# Shaping a minibinder against a LigA domain

The starting design was an 88-residue, three-helix minibinder set against a bacterial protein containing the LigA subunit domain of the extradiol ring-cleavage dioxygenase LigAB.

Target sequence: MSQYQLSRLLRDIARDAETARRCHTELPAVLENYNLDEAEKDAVKNWSIPALYDMGINPLLLLTSSMAMGTDIRAYSAALKEKRSS

Starting binder: MSKKELAKKILKKILKQAKKFQKVEDKYLDLEDKGELSKKAQKKFDKIYKKFEKEFIKTLKLFEKIADEDEEVEELVEEAAKEALKQQ

The two are predicted to dock like this:
């Protein structure tokens, strides 16, 4: 259930530029709209691609949401490659 | 095929995979919003999601192989990322 809410947040970020902008300027207010546990909130706060992947986020959703947050696809690839090697 | 042409093909494939995945997500969400998402349908979507993940990882590995070797490929990657954001 918490994974569902995390995926919903990431979909909103990927599909709505205003949500992505608010994640940079008022993240706590955005997070209050979702039922997330503390580990999930920390992963979003730090935009930890390895942590988000470990929590079960589909890598395609993780890619599109990461790009909306301003992450370079090379940085995304490097972070995910490191996780796959472990 | 040149490394530049190959990189464009891989990036187009990645963007196509992402767009197709979004369409599958839309179907899932529509059923969920209507209260029509059965356990059987949820299991079917879970299998579809895993299939998309496997195909995407294969494509991403191809990208990783050529991206570290060619500066022009890196620039194309950044352009493709910007274009993907515009399609939202």
């Amino acid at each position: 259930m918490s994974q569902y809410q995390l995926s919903r947040l990431l979909r909103d970020i990927a599909r709505d530029a205003e949500t992505a902008r608010r994640c940079h300027t008022e993240l706590p207010a955005v997070l209050e709209n979702y039922n997330l546990d503390e580990a999930e909130k920390d992963a979003v706060k730090n935009w930890s691609i390895p942590a988000l992947y470990d929590m079960g986020i589909n890598p395609l959703l993780l890619l599109t949401s990461s790009m909306a947050m301003g992450t370079d696809i090379r940085a995304y690839s490097a972070a995910l490659k490191e996780k796959r090697s472990s | 095929m040149s490394k530049k042409e190959l990189a464009k093909k891989i990036l187009k494939k990645i963007l196509k995979q992402a767009k197709k995945f979004q369409k599958v997500e839309d179907k899932y969400l529509d059923l969920e919003d209507k209260g029509e998402l059965s356990k059987k349908a949820q299991k079917k979507f879970d299998k579809i999601y895993k299939k998309f993940e496997k195909e995407f990882i294969k494509t991403l590995k191809l990208f990783e192989k050529i991206a570290d070797e060619d500066e022009e490929v890196e620039e194309l990657v950044e352009e493709a990322a910007k274009e993907a954001l515009k399609q939202q």

Helix 1 ran past the target's Arg11 and Arg15, offering them Glu25 and Asp26. The binder's Phe21, Phe52 and Phe56 gathered around target Leu60, while helices 2 and 3 both reached target Ile73. All structures and binding effects here were computed, not measured. Each design was built on the best so far, called the parent.

## Design 1

When Phe56 to Thr, Ala81 to Leu and Leu85 to Arg were introduced, predicted binding was greatly weakened, and the parent stayed. Phe56 had covered target Pro59, Leu60, Leu63 and Tyr76, while Ala81 and Leu85 lay by target Met67 and Ala68. The variant found no reliable placement, so the damage could not be traced to one swap.

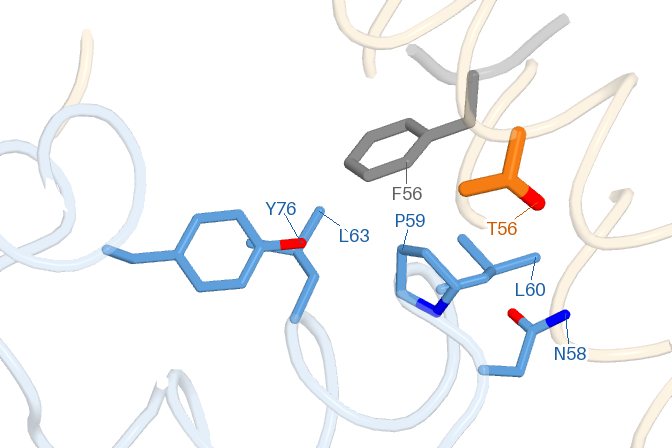
Phe56 to Thr near target Pro59, Leu60, Leu63 and Tyr76, with the old side chain gray, the new orange and target residues blue. Dashes in these pictures mark polar contacts in a single prediction; the discussion ignores those that don't recur across predictions.

## Design 2

When Gln42 to Glu and Phe63 to Trp were modeled, the complex was stabilized, making this the parent. Binder position 42 had no lasting contact either way. Trp63 kept the contact with target Ile73, which its larger ring may have covered better, and binder Phe21 and Val77 gained contacts.

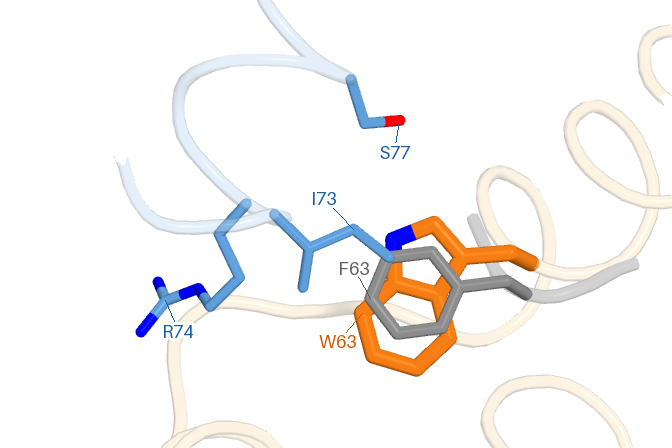
Phe63 to Trp beside target Ile73, Arg74 and Ser77.

## Design 3

In the Glu25 to Leu and Glu78 to Val variant, the predicted hold was stronger, and both swaps were kept. Leu25 gave up a salt bridge to target Arg15 but touched Leu61 as well as Arg11. Val78 reached target Ile73 and Arg74, where glutamate had made no stable contact. Both sites seemed to suit nonpolar side chains, which can lie along an arginine's hydrocarbon stem.

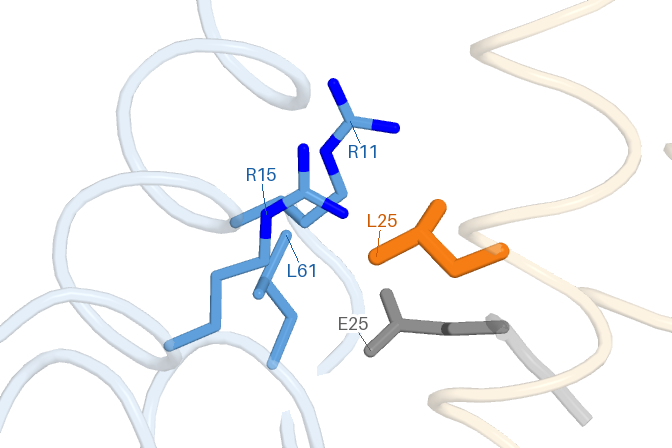
Glu25 to Leu among target Arg11, Arg15 and Leu61.

## Design 4

With Asp33 to Asn and Glu42 to Ile, the modeled interaction was severely undermined, and the parent stood. Neutral Asn33 lost the salt bridge to target Arg8. Ile42 could not replace the hydrogen bond that Glu42 by then made to target Tyr4. Either loss might have loosened the grip near the target's N-terminus.

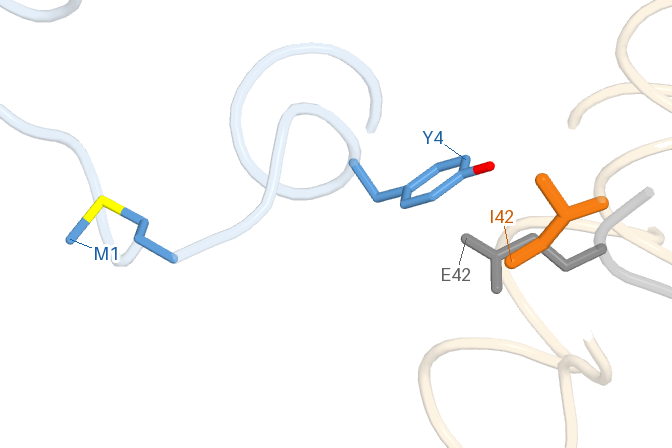
Glu42 to Ile near target Met1 and Tyr4.

## Design 5

When Gln17 to Asn and Leu60 to Thr entered the parent, predicted binding declined, so neither was kept. The shorter Asn17 only grazed target Leu60, and binder Phe21 lost that contact too, suggesting poorer cover of this hydrophobic residue. The binder's own position 60 was marginal to the interface either way.

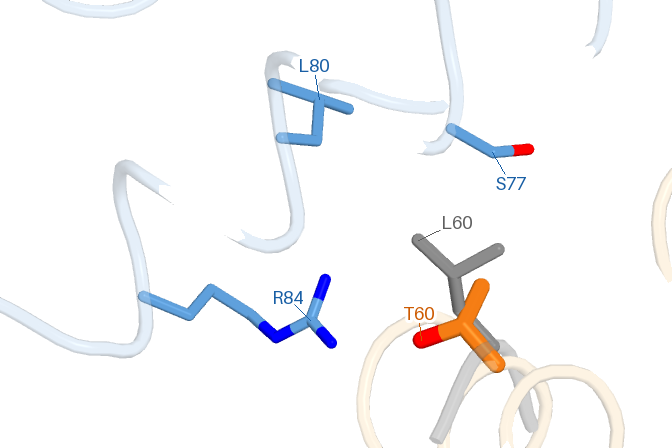
Binder Leu60 to Thr near target Ser77, Leu80 and Arg84.

## Design 6

Introducing Ile14 to Leu and Asp68 to Glu weakened predicted binding, and both were dropped. Glu68 preserved the salt bridge to target Lys81, while Leu14 lost faint contacts with target Leu60 and Leu63. Binder Gln17 and Glu42 also lost contacts, but no clear cause emerged.

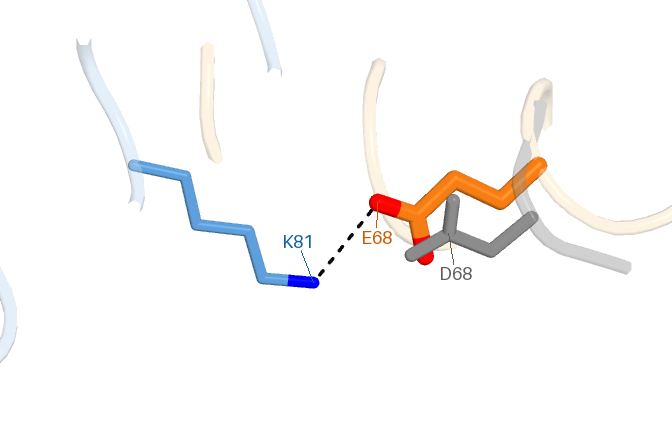
Asp68 to Glu beside target Lys81, with the old binder laid onto the new pose.

## Design 7

When Ala18 to Met and Asp30 to Arg were modeled, the complex was destabilized, leaving the parent in place. Met18 reached target Thr64, but Arg30 forfeited the salt bridge to target Arg11. Putting a positive charge near that arginine plausibly outweighed the added packing.

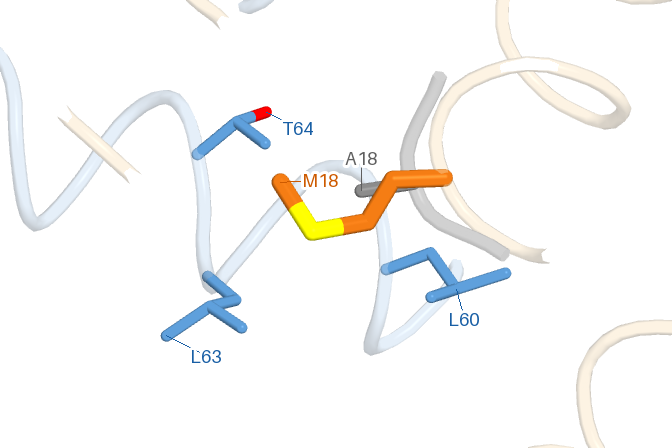
Ala18 to Met near target Leu60, Leu63 and Thr64.

## Design 8

In the Phe21 to Leu and Glu53 to Asp variant, the predicted hold was much weaker, and the design was set aside. Leu21 still met target Asn58 and Leu60 and added Leu61, while the shorter Asp53 lost a hydrogen bond to target Tyr53. The binder shifted, and its Tyr49 lost a hydrogen bond to the backbone of target Gly56. The smaller side chains may have seated it differently.

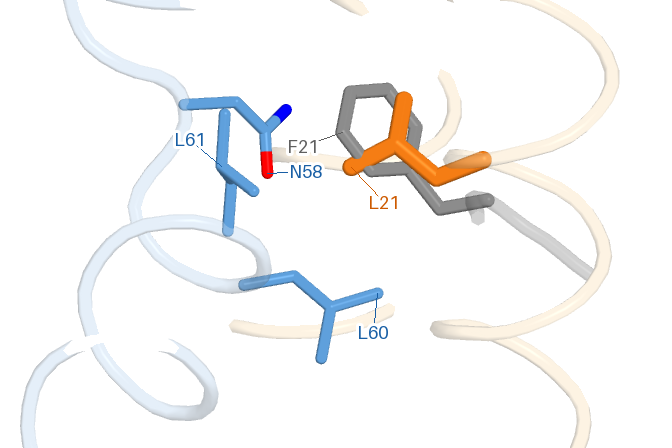
Phe21 to Leu against target Asn58, Leu60 and Leu61.

## Design 9

With Glu32 to Asp and Leu85 to Phe, the modeled interaction was reinforced, giving a new parent. Asp32 stayed against target Tyr4 and added a hydrogen bond to Ser2. Phe85 reached target Leu63 as well as Met67, a nonpolar surface suited to a broad ring. Either could have supplied the gain.

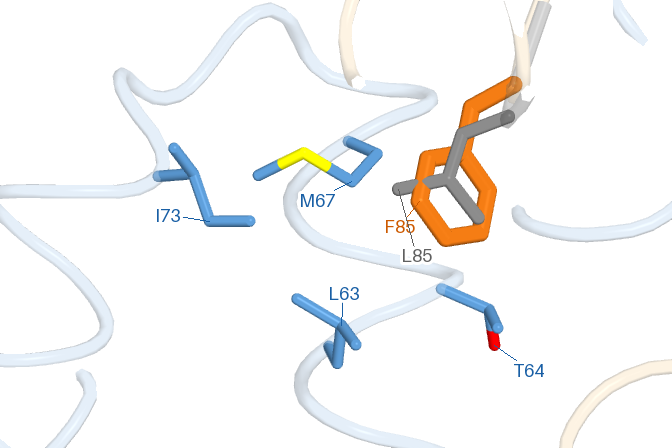
Leu85 to Phe among target Leu63, Thr64, Met67 and Ile73.

## Design 10

When Leu37 to Met, Val77 to Ser and Gln88 to Met were introduced, predicted binding improved, and all were carried forward. Met37 kept the contact with target Tyr4, and binder position 77 was off the interface before and after. Met88 newly rested against target Thr64, perhaps extending the nonpolar cover. The gain came even though binder Glu42 lost its hydrogen bonds to target Gln3 and Tyr4.

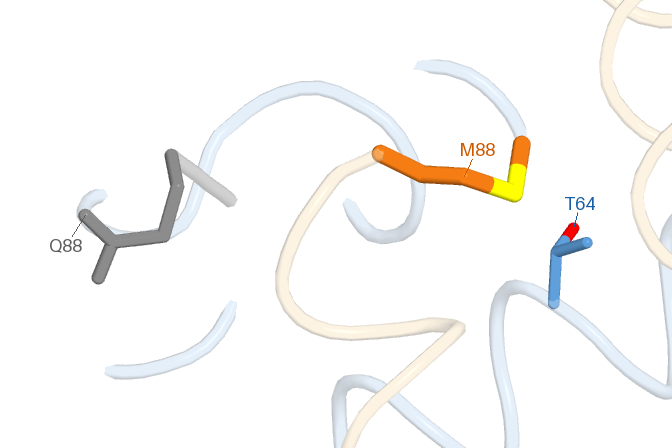
Gln88 to Met beside target Thr64, with the old binder laid onto the new pose.

## Design 11

Introducing Leu25 to Tyr, Asp33 to Thr and Glu42 to Lys weakened predicted binding, so the parent remained. Tyr25 hydrogen-bonded to target Ser7 but left Arg11, and position 42 stayed peripheral. Thr33, like asparagine earlier, lost the salt bridge to target Arg8, again suggesting that the charge mattered.

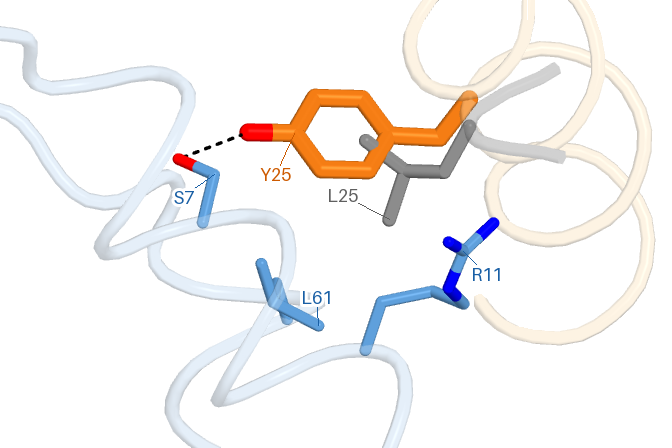
Leu25 to Tyr among target Ser7, Arg11 and Leu61.

## Design 12

When Val24 to Ala and Asp33 to Glu were modeled, the complex was essentially unaffected, and the parent was retained. Position 24 lay off the interface, and Glu33 kept the salt bridge to target Arg8. Charge apparently counted for more than length there.

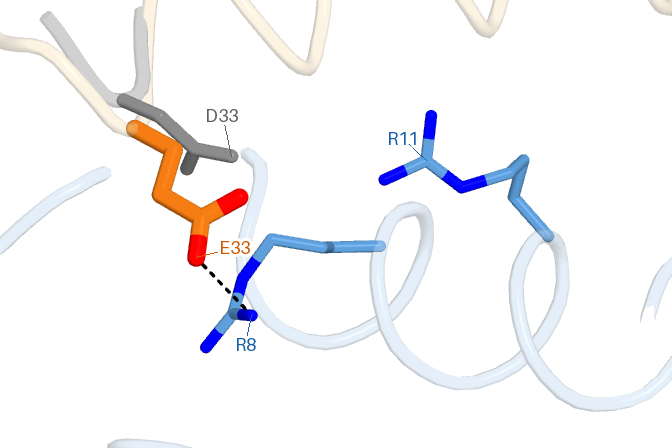
Asp33 to Glu near target Arg8 and Arg11.

## Design 13

In the Asp32 to Gln and Phe56 to Trp variant, the predicted hold was far weaker, and neither swap survived. Gln32 traded target Ser2 and Tyr4 for a hydrogen bond to Gln5. Trp56 retained target Pro59 but lost Leu60, Leu63 and Tyr76, perhaps being too bulky to settle among them.

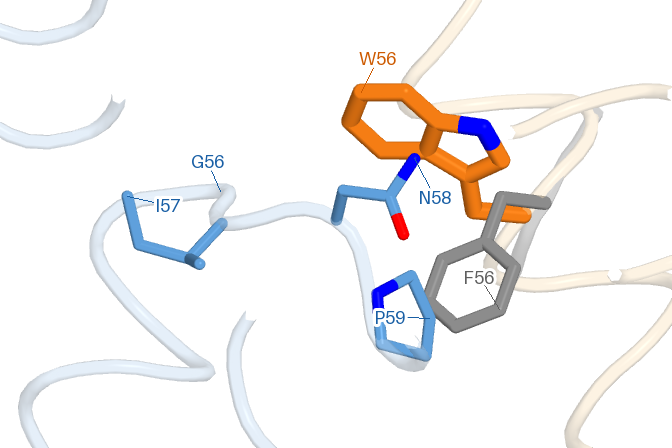
Phe56 to Trp near target Gly56, Ile57, Asn58 and Pro59, with the old binder laid onto the new pose.

## Design 14

With Glu53 to Asp and Phe56 to Gly, the modeled interaction was largely undisturbed, and the parent stayed. Asp53 again lost target Tyr53, and Gly56 gave up nearly all the ring's contacts. Binder Ile14 now met target Leu60 and Leu63, possibly compensating. Losing the ring was therefore not enough to explain design 1, and Phe21 to Leu became the likelier culprit in design 8.

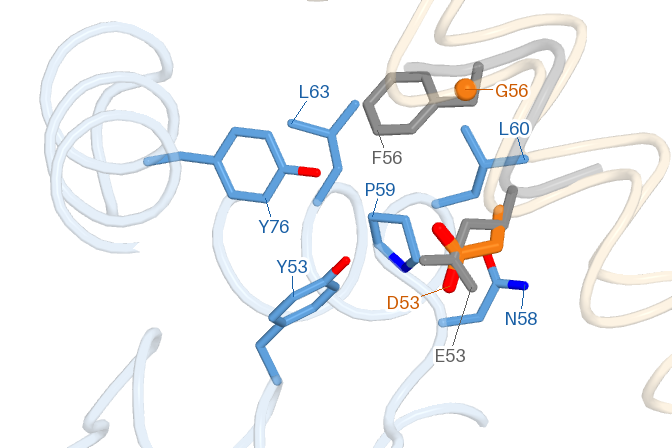
Glu53 to Asp and Phe56 to Gly near target Tyr53, Pro59, Leu60, Leu63 and Tyr76.

## Design 15

When Phe21 to Leu and Glu64 to Arg entered the parent, predicted binding declined, and both were discarded. Leu21 exchanged target Asn58 for Leu61 while keeping Leu60. Arg64 lost the hydrogen bond to target Ser77 and the salt bridge to Arg84, and probably suited the positive surroundings poorly.

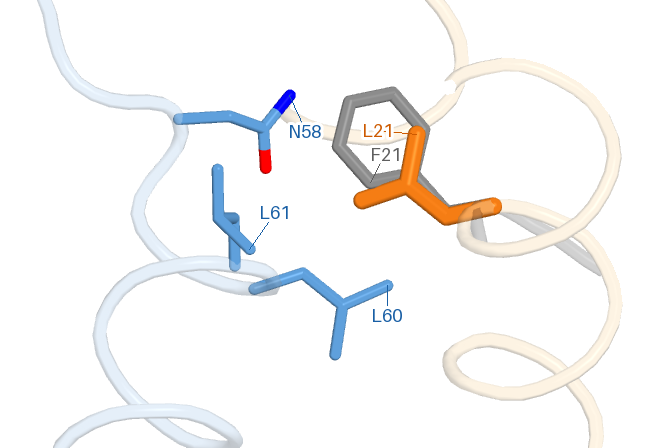
Phe21 to Leu beside target Asn58, Leu60 and Leu61.

## Design 16

Introducing Leu25 to Phe and Glu75 to Pro sharply weakened predicted binding, so the parent stood. Phe25 moved from target Leu61 toward Ser7, and binder Asp30 lost its salt bridge to target Arg11. Pro75 removed a salt bridge to target Arg74 and may have distorted helix 3, since proline cannot donate a backbone hydrogen bond.

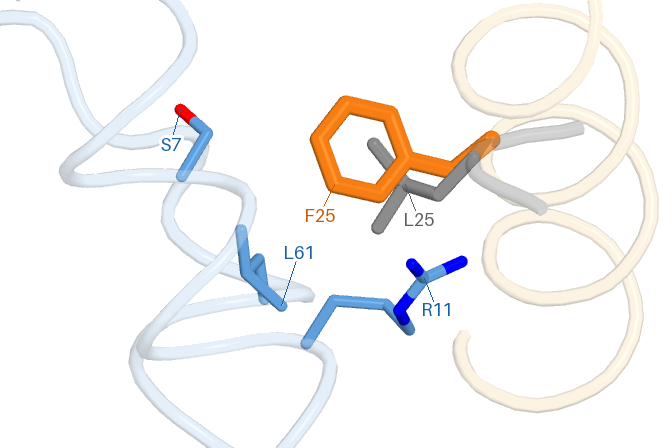
Leu25 to Phe among target Ser7, Arg11 and Leu61.

## Design 17

When Ala81 to Gln and Phe85 to Tyr were modeled, the complex was destabilized, and neither was kept. Gln81 added target Met67 to its Ile73 contact, but Tyr85 lost Leu63 and Met67, retaining only Thr64. Binder Met88 lost that threonine. Polar groups seemed ill suited to this mostly nonpolar patch.

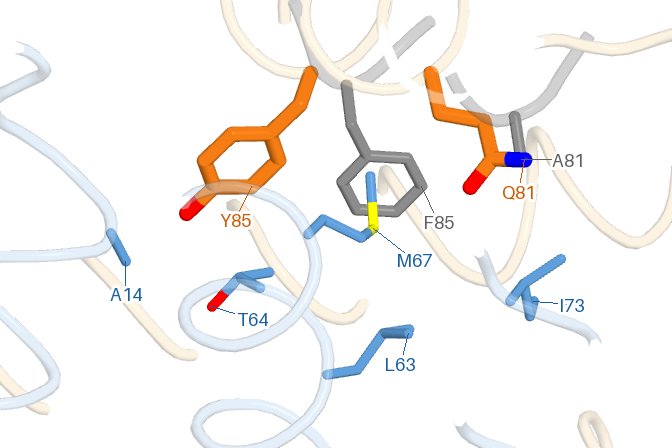
Phe85 to Tyr and Ala81 to Gln near target Leu63, Thr64, Met67 and Ile73.

## Design 18

In the Leu29 to Glu and Val78 to Asn variant, the predicted hold was much weaker, leaving the parent unchanged. Glu29 formed salt bridges to target Arg8 and Arg11 but abandoned Tyr4 and Ser7, while binder Asp30 lost its own bridge. Asn78 left target Arg74 and hydrogen-bonded to Asp72 and the Ile73 backbone. The new polar contacts apparently could not repay the lost packing and the cost of shedding water.

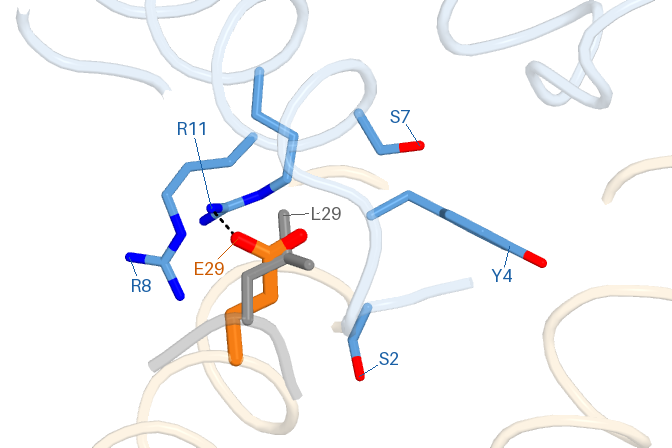
Leu29 to Glu among target Ser2, Tyr4, Ser7, Arg8 and Arg11.

## What the target wants

Design 10 was the best overall, with a confidently modeled interface and far better predicted binding than the start. It combined the swaps from designs 2, 3, 9 and 10.

Final binder: MSKKELAKKILKKILKQAKKFQKVLDKYLDLDDKGEMSKKAEKKFDKIYKKFEKEFIKTLKLWEKIADEDEEVEELSVEAAKEAFKQM

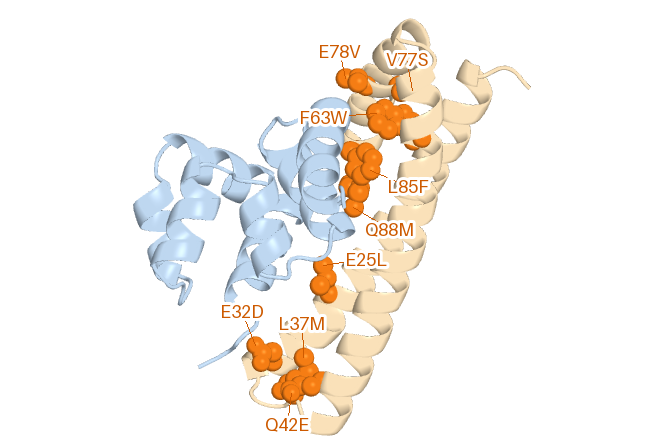
The final complex, with the target pale blue, the binder pale orange and side chains that differ from the start as orange spheres.

Because swaps came in groups, individual preferences remain inferences. On helix 1, the predictions favored leucines at binder positions 25 and 29 along target Arg11, with acids at 26, 30 and 33 facing target Arg15, Arg11 and Arg8, and Asp32 by target Ser2. Acids at binder positions 64, 68 and 75 likewise matched target Arg84, Lys81 and Arg74.

Between these charged regions, the models favored nonpolar cover: binder Phe21 on target Leu60, Trp63 on Ile73, Val78 along Arg74, Phe85 on Leu63 and Met67, and Met88 on Thr64. Binder Phe56 made broad contacts but appeared dispensable in one setting.

The predictions argued against neutralizing or reversing the acids that face the target's arginines, and against polar replacements at binder positions 29, 78 and 85. They also disfavored designs carrying leucine at 21, aromatic rings at 25, tryptophan at 56 or proline within helix 3.